Student: The target is a putative bacterial pterin-4-alpha-carbinolamine dehydratase: MEEKLQQREIEEALGELPGWNYEGGYIRKEYITKNWKETVFLFNAIASLAEALWHHPDVELGYKRVLVKLQTHEVGGITKRDTELAKEIERLAGLILKR

The starting antibody Fv is: VH: EVQLVESGAEVKKPGSSVKVSCKASGDTFSYYIISWVRQAPGQGLEWMGGIFPWMGIANYAQKFQGRVTITADESTSTAYMELSSLRSEDTAVYYCARKPLGPGLDLALAYAMDVWGQGTTVTVSS VL: QSALTQPASVSGSLGQSVTISCTGSSSNIGIGKYVSWYQQHPGKAPNLMIYDTNRASGVSNRFSGSKSGNTASLTISGLQAEDEADYYCSSSPLLGDMVFGGGTKLTVL

Predicted starting complex, target first:
């Protein structure tokens, strides 16, 4: 069972995650895309990472946006699983959105 | 139980291309991260790129950008690395390796390459 | 050049202990990062020995990994002739630029 992170640990992780914030029991970020094709591609990439790490976010899709929300339900908070997946999402989104 | 079997050794001329295959045994190929690492004679390990087969998402080391293409065929559980415009400096052993993924896995293990292919020797000579 | 620094060689006598260092930065070895260690015998593929500070499946308890600050260390106790090999540390994101140390040749005297 992954241990729940303390506030200080969450803040340290967010220091490495530009545009991510801790709100409503989640760490979260909204990605803005240039069109629907990019939105779908980004979502599918996030879904692939989630399956790879066996840790699944809540995701909301709009026409040109993807909102990603992460928490570990079984401990009612944020764990290393959340922050590690967020780091991987941020790296991949950087590659996808820069093109 | 998982094994990665690479294609056989190749002798190539400068300016040509080589395509090395890496066939995985087992049942979860789509979820592996397959990395390609080469080793020139007497040298250390050098990462070339990797692929997440489920989505076909590949990433390449800057040094090889434009010359390397990494692909995957889920139906045959096979990854491929193609290196073009070969030079004598590309003479090396080319390894494929996987990062294991799945439920119950220690998080740190997902970042390690726990299974390696046997290596494919590519010799580039006139 | 490698962003992870290892000594080019280390040696030790049969039955003794040796430690191989791997020094980097907070961005590749620091808190929240994972370092792995690989053993490579001549003519063979690398073999995973340590992931973070854990032994890989089937690896002898003579091998241990540790990390302090920006330095990871592989310690091999009770040296045996078969331990003579090259050892590499690595750090990487899940999919992205993987970094290997330059490698350390271990000689067993």
């Amino acid at each position: 069972m992954e241990e729940k992170l303390q506030q200080r640990e969450i803040e340290e992780a967010l220091g490495e995650l530009p545009g991510w914030n801790y709100e409503g029991g989640y760490i979260r970020k909204e990605y803005i895309t240039k069109n629907w094709k990019e939105t779908v591609f980004l979502f599918n990439a996030i879904a692939s990472l989630a399956e790879a790490l066996w840790h699944h976010p809540d995701v909301e899709l709009g026409y040109k946006r993807v909102l990603v929300k992460l928490q570990t339900h079984e401990v009612g908070g944020i764990t290393k699983r959340d922050t590690e997946l967020a780091k991987e999402i941020e790296r991949l989104a950087g590659l996808i959105l820069k093109r | 139980e998982v094994q990665l079997v690479e294609s056989g050794a190749e002798v190539k001329k400068p300016g040509s291309s080589v395509k090395v295959s890496c066939k995985a045994s087992g049942d979860t190929f789509s979820y592996y991260i397959i990395s390609w690492v080469r080793q020139a004679p007497g040298q250390g390990l050098e990462w070339m790129g990797g692929i997440f087969p489920w989505m076909g998402i590949a990433n390449y080391a800057q040094k090889f950008q434009g010359r390397v293409t990494i692909t995957a065929d889920e139906s045959t559980s096979t990854a491929y690395m193609e290196l073009s415009s070969l030079r004598s400096e590309d003479t090396a052993v080319y390894y494929c390796a996987r990062k294991p993924l799945g439920p119950g896995l220690d998080l740190a293990l997902a970042y390690a390459m726990d299974v390696w292919g046997q290596g494919t020797t590519v010799t580039v000579s006139s | 050049q490698s962003a992870l620094t290892q000594p080019a060689s280390v040696s030790g006598s049969l039955g003794q202990s040796v430690t191989i260092s791997c020094t980097g930065s907070s961005s590749n070895i620091g808190i929240g990062k994972y370092v792995s260690w690989y053993q490579q015998h001549p003519g063979k593929a690398p073999n995973l020995m340590i992931y973070d500070t854990n032994r890989a499946s089937g690896v002898s308890n003579r091998f241990s990994g540790s990390k302090s600050g920006n330095t990871a260390s592989l310690t091999i106790s009770g040296l045996q002739a078969e331990d003579e090999a090259d050892y590499y540390c690595s750090s990487s994101p899940l999919l992205g630029d993987m970094v290997f140390g330059g490698g350390t040749k271990l000689t067993v005297l």

Tutor: All the structures and outcomes we discuss are computed predictions, not experimental measurements.

Student: Numbering each chain sequentially, how well does the antibody bind after VH Tyr111Asp?

Tutor: Probably less well than before. An aromatic ring in CDR-H3 gives way to a short acid, but neither version is placed reliably on the target, so contacts cannot explain the drop.

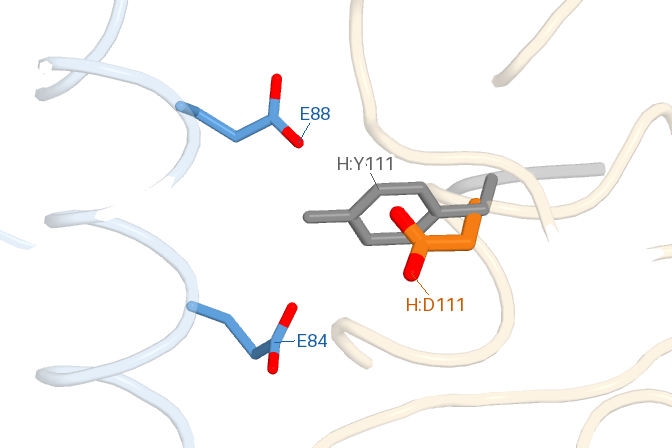
VH Tyr111Asp near target Glu84 and Glu88, with the old side chain gray, the new one orange and target residues blue. Dashes in these pictures mark polar contacts in a single prediction; the discussion ignores those that don't recur across predictions.

Student: Is the VH Leu107Ile design going to bind worse?

Tutor: Yes, it is predicted to. This CDR-H3 residue stays hydrophobic but branches closer to the backbone. Shape may matter, though the binding geometry remains uncertain.

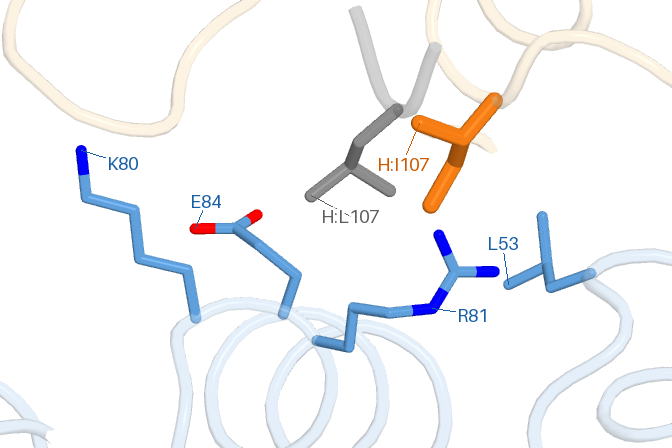
VH Leu107Ile with target Leu53, Lys80, Arg81 and Glu84.

Student: If the running best acquires VH Trp54Tyr, which way does binding move?

Tutor: Downward, most likely. CDR-H2 gets a smaller aromatic bearing a hydroxyl, with no dependable contacts to compare.

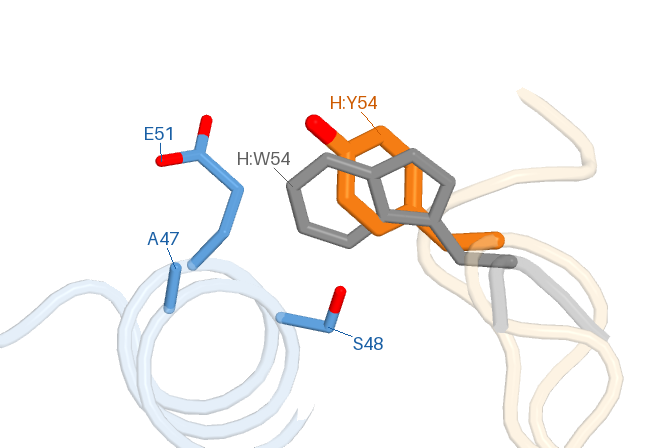
VH Trp54Tyr with target Ala47, Ser48 and Glu51.

Student: Do VH Trp54Leu and VL Pro93Asp together strengthen or weaken the complex?

Tutor: They are predicted to weaken it. CDR-H2 loses an aromatic ring, and CDR-L3 trades rigid proline for a negative charge. The docking is still unresolved, and either could be responsible.

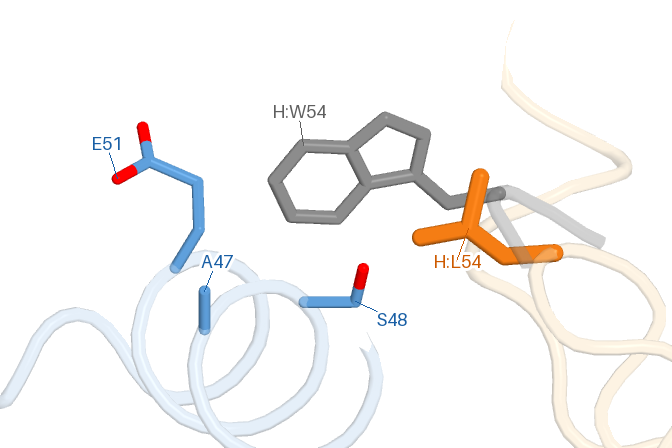
VH Trp54Leu with target Ala47, Ser48 and Glu51.

Student: What is your verdict on VH Pro103Lys with VH Tyr111Asn: help, hindrance or neither?

Tutor: A predicted hindrance. CDR-H3 gains a positive charge and swaps a ring for a small amide, without settling on the target. Both designs replacing VH Tyr111 fare worse, hinting that tyrosine is useful there.

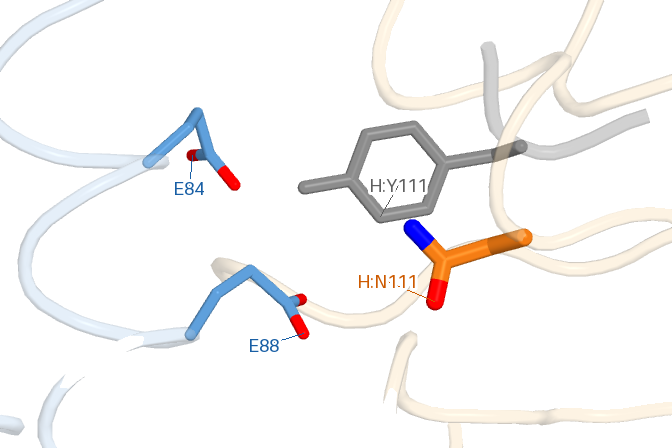
VH Tyr111Asn with target Glu84 and Glu88.

Student: How well does it bind after VH Trp54Phe and VH Gly56Asp?

Tutor: Probably less well. CDR-H2 gets a smaller ring and an acid in place of flexible glycine. There are no trustworthy contacts, and the effects cannot be separated.

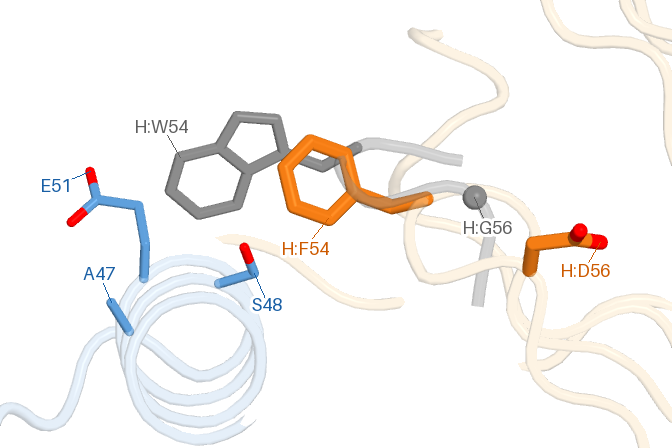
VH Trp54Phe and Gly56Asp with target Ala47, Ser48 and Glu51.

Student: Does the VH Met55Tyr design bind worse?

Tutor: Yes, in the prediction. A bulky ring may fit less easily than pliable methionine, but no reliable arrangement supports that guess. The starting design remains the running best.

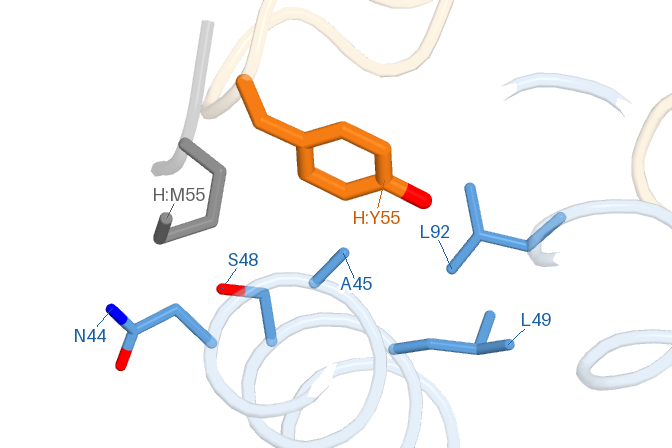
VH Met55Tyr with target Asn44, Ala45, Ser48, Leu49 and Leu92.

Student: Suppose it acquires VH Pro103Arg. Where does binding go?

Tutor: Upward, most likely, making this the running best. The antibody now has a credible placement, with the arginine lying against target Trp54. Its flat, positive guanidinium group suits an aromatic ring. The earlier lysine lacks that shape, although its accompanying substitution clouds the comparison.

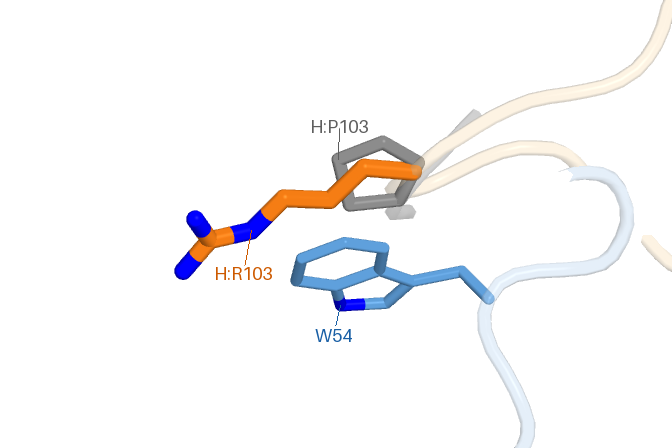
VH Pro103Arg with target Trp54.

Student: Do VH Phe52Met and VL Gly32Ser strengthen or weaken the complex?

Tutor: They strengthen the modelled complex, and both are kept. VH Phe52 rests on target Ser48, Leu49 and Ala52, whereas methionine only grazes Ala45, Ser48, Leu49 and Leu92. VL Gly32 brushes target Lys80, Glu84 and Lys87, while serine has no persistent contact here.

Elsewhere, VH Trp54 gains a hydrogen bond to target Ser48, and VL Lys33 no longer sits close to the similarly charged target Lys87. The benefit may be indirect, and neither substitution can be credited alone.

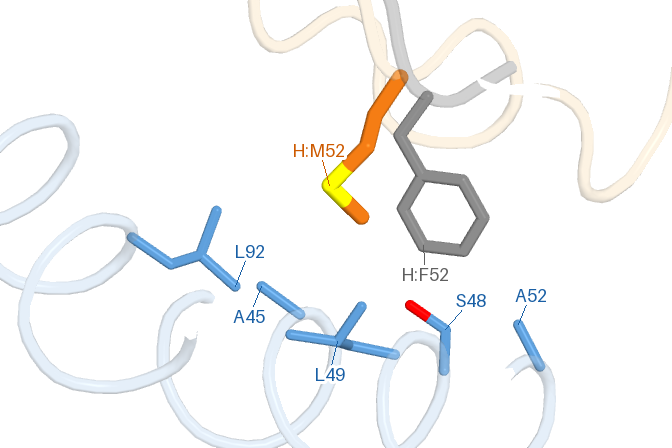
VH Phe52Met with target Ala45, Ser48, Leu49, Ala52 and Leu92.

Student: Is VH Pro100Arg a help, a hindrance or neither?

Tutor: A predicted help, and it carries forward. Neither residue consistently touches the target, so replacing proline may act by reshaping CDR-H3. VL Lys33 gains a salt bridge to target Glu16. VH Met55 shifts from target Phe41 and Asn44 onto Ser48 and Leu92, while VH Trp54 loses its packing against target Ser48.

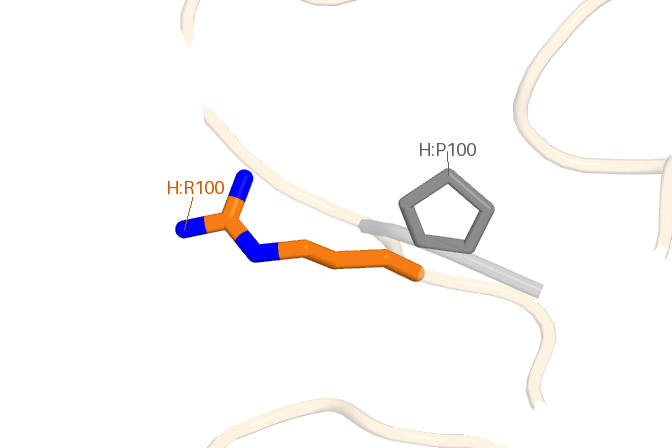
VH Pro100Arg, with no target residue near enough to draw.

Student: After VH Met52Phe and VH Arg103Pro, how well does it bind?

Tutor: Probably far less well, so both reversions are dropped. Phenylalanine presses against target Ser48, Leu49 and Ala52, where methionine only skims Leu49 and Leu92. Proline, like arginine, lies against target Trp54. VH Trp54 regains packing with target Ser48, and a close approach between VL Lys33 and target Lys87, present again in the running best, disappears. These changes look harmless or favorable, leaving the large drop unexplained.

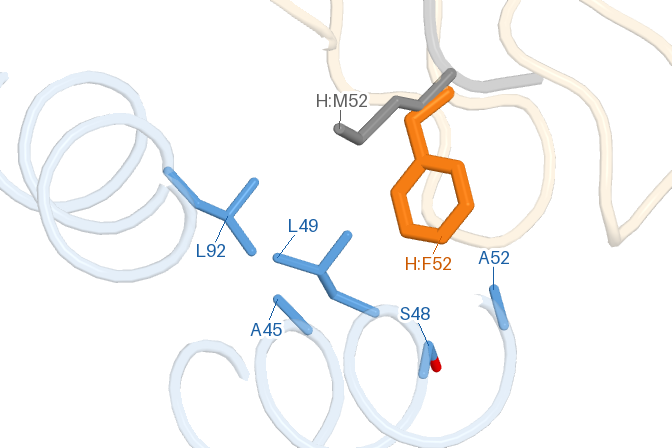
VH Met52Phe with target Ala45, Ser48, Leu49, Ala52 and Leu92.

Student: Is a design with VH Trp54Tyr and VL Tyr34Gln going to bind worse?

Tutor: Yes, far worse by prediction, and it is set aside. Beforehand, VH Trp54 sits against target Ala52 and VL Tyr34 against target Glu84. Afterward, the antibody cannot be placed with confidence. Altering two aromatic supports may remove too much contact surface.

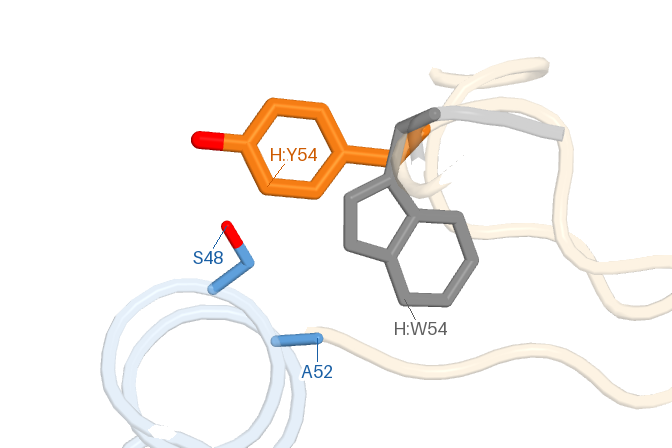
VH Trp54Tyr with target Ser48 and Ala52.

Student: If the running best takes on VH Trp54Phe and VH Met55Ile, which way does binding move?

Tutor: Upward, most likely, and both stay. Phenylalanine keeps the contact with target Ala52 and adds packing against Ser48. Isoleucine retains target Ala45, Ser48 and Leu92 and adds Leu49. Compact hydrophobic groups may fit this largely nonpolar helical patch better, outweighing the loss of a hydrogen bond that VL Ser32 has by now formed with target Lys87.

Since the same phenylalanine fares worse alongside VH Gly56Asp in the starting design, its partner or background probably matters.

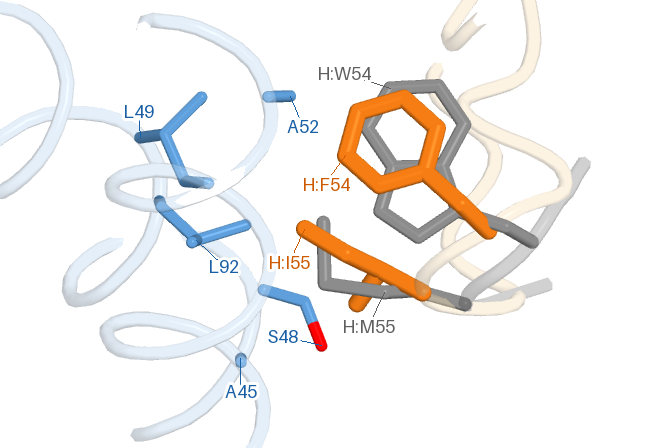
VH Met55Ile and Trp54Phe with target Ala45, Ser48, Leu49, Ala52 and Leu92.

Student: Do VH Phe29Ser and VL Met98Ala strengthen or weaken the complex?

Tutor: They are expected to strengthen it, giving a new running best. Both side chains shrink, and neither position holds a target contact before or after. The VL Ile31 backbone gains a hydrogen bond to target Lys80, and VL Ser32 recovers its bond to target Lys87, while VH Leu101 loses packing with target Leu53. The loops may be resettling, through either substitution or both.

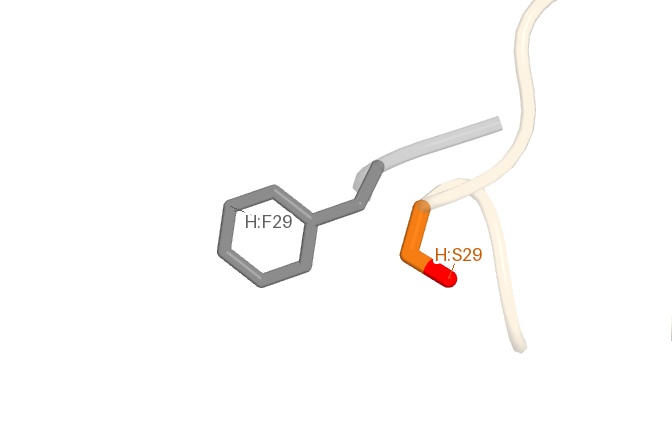
VH Phe29Ser, with no target residue near enough to draw.

Student: Your verdict on VH Gly102Val: help, hindrance or neither?

Tutor: A predicted hindrance, so glycine stays. Its backbone hydrogen-bonds to the backbone of target Ala52, which valine merely brushes. Packing of VH Ile55 with target Leu49 and VH Ile57 with target Ile96 is lost, as is the bond from VL Ile31 to target Lys80, though VH Leu101 regains target Leu53. A branched side chain probably obstructs the close approach glycine allows.

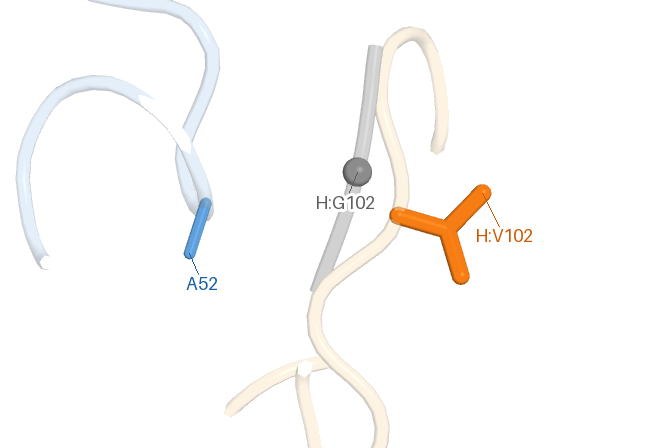
VH Gly102Val with target Ala52.

Student: Which design is best overall?

Tutor: The one carrying VH Phe29Ser, Phe52Met, Trp54Phe, Met55Ile, Pro100Arg and Pro103Arg, with VL Gly32Ser and Met98Ala. It is predicted to be far better than the start, with a confidently modelled interface.

Its sequence is: VH: EVQLVESGAEVKKPGSSVKVSCKASGDTSSYYIISWVRQAPGQGLEWMGGIMPFIGIANYAQKFQGRVTITADESTSTAYMELSSLRSEDTAVYYCARKRLGRGLDLALAYAMDVWGQGTTVTVSS VL: QSALTQPASVSGSLGQSVTISCTGSSSNIGISKYVSWYQQHPGKAPNLMIYDTNRASGVSNRFSGSKSGNTASLTISGLQAEDEADYYCSSSPLLGDAVFGGGTKLTVL

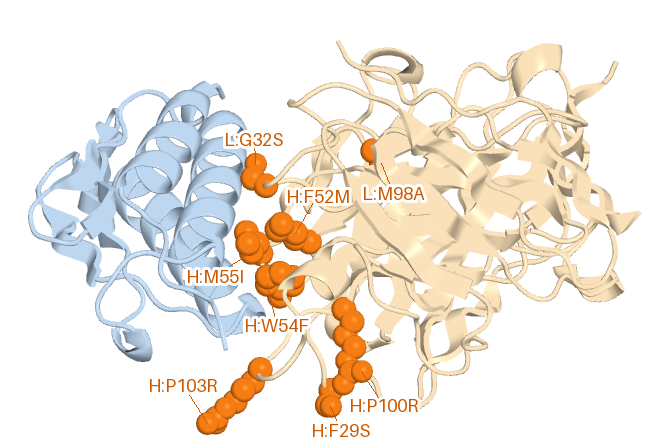
The final complex, with the target pale blue, the binder pale orange and side chains that differ from the start as orange spheres.

Student: What does this target want from a binder?

Tutor: The predictions favor hydrophobic CDR-H2 side chains against its helices: VH Phe54 on target Ser48 and Ala52, VH Ile55 on target Ala45, Ser48 and Leu49, and VH Ile57 on target Phe41, Leu92 and Ile96. In CDR-H3, they favor VH Gly102 for the backbone bond to target Ala52 and VH Arg103 against target Trp54.

The target's charged residues take both packing and polar partners. VH Leu107 rests on target Arg81 and Glu84, while VH Tyr111 and the VL Leu94 backbone hydrogen-bond to target Glu88. VL Ile31, Ser32 and Lys33 engage target Lys80, Lys87 and Glu16 respectively. VH Arg100 appears to help indirectly.

The predictions argue against valine at VH 102, aspartate at VH 111, isoleucine at VH 107 and tyrosine at VH 54 or 55. Above all, they disfavor restoring VH Phe52 and Pro103 together, or pairing VH Trp54Tyr with VL Tyr34Gln.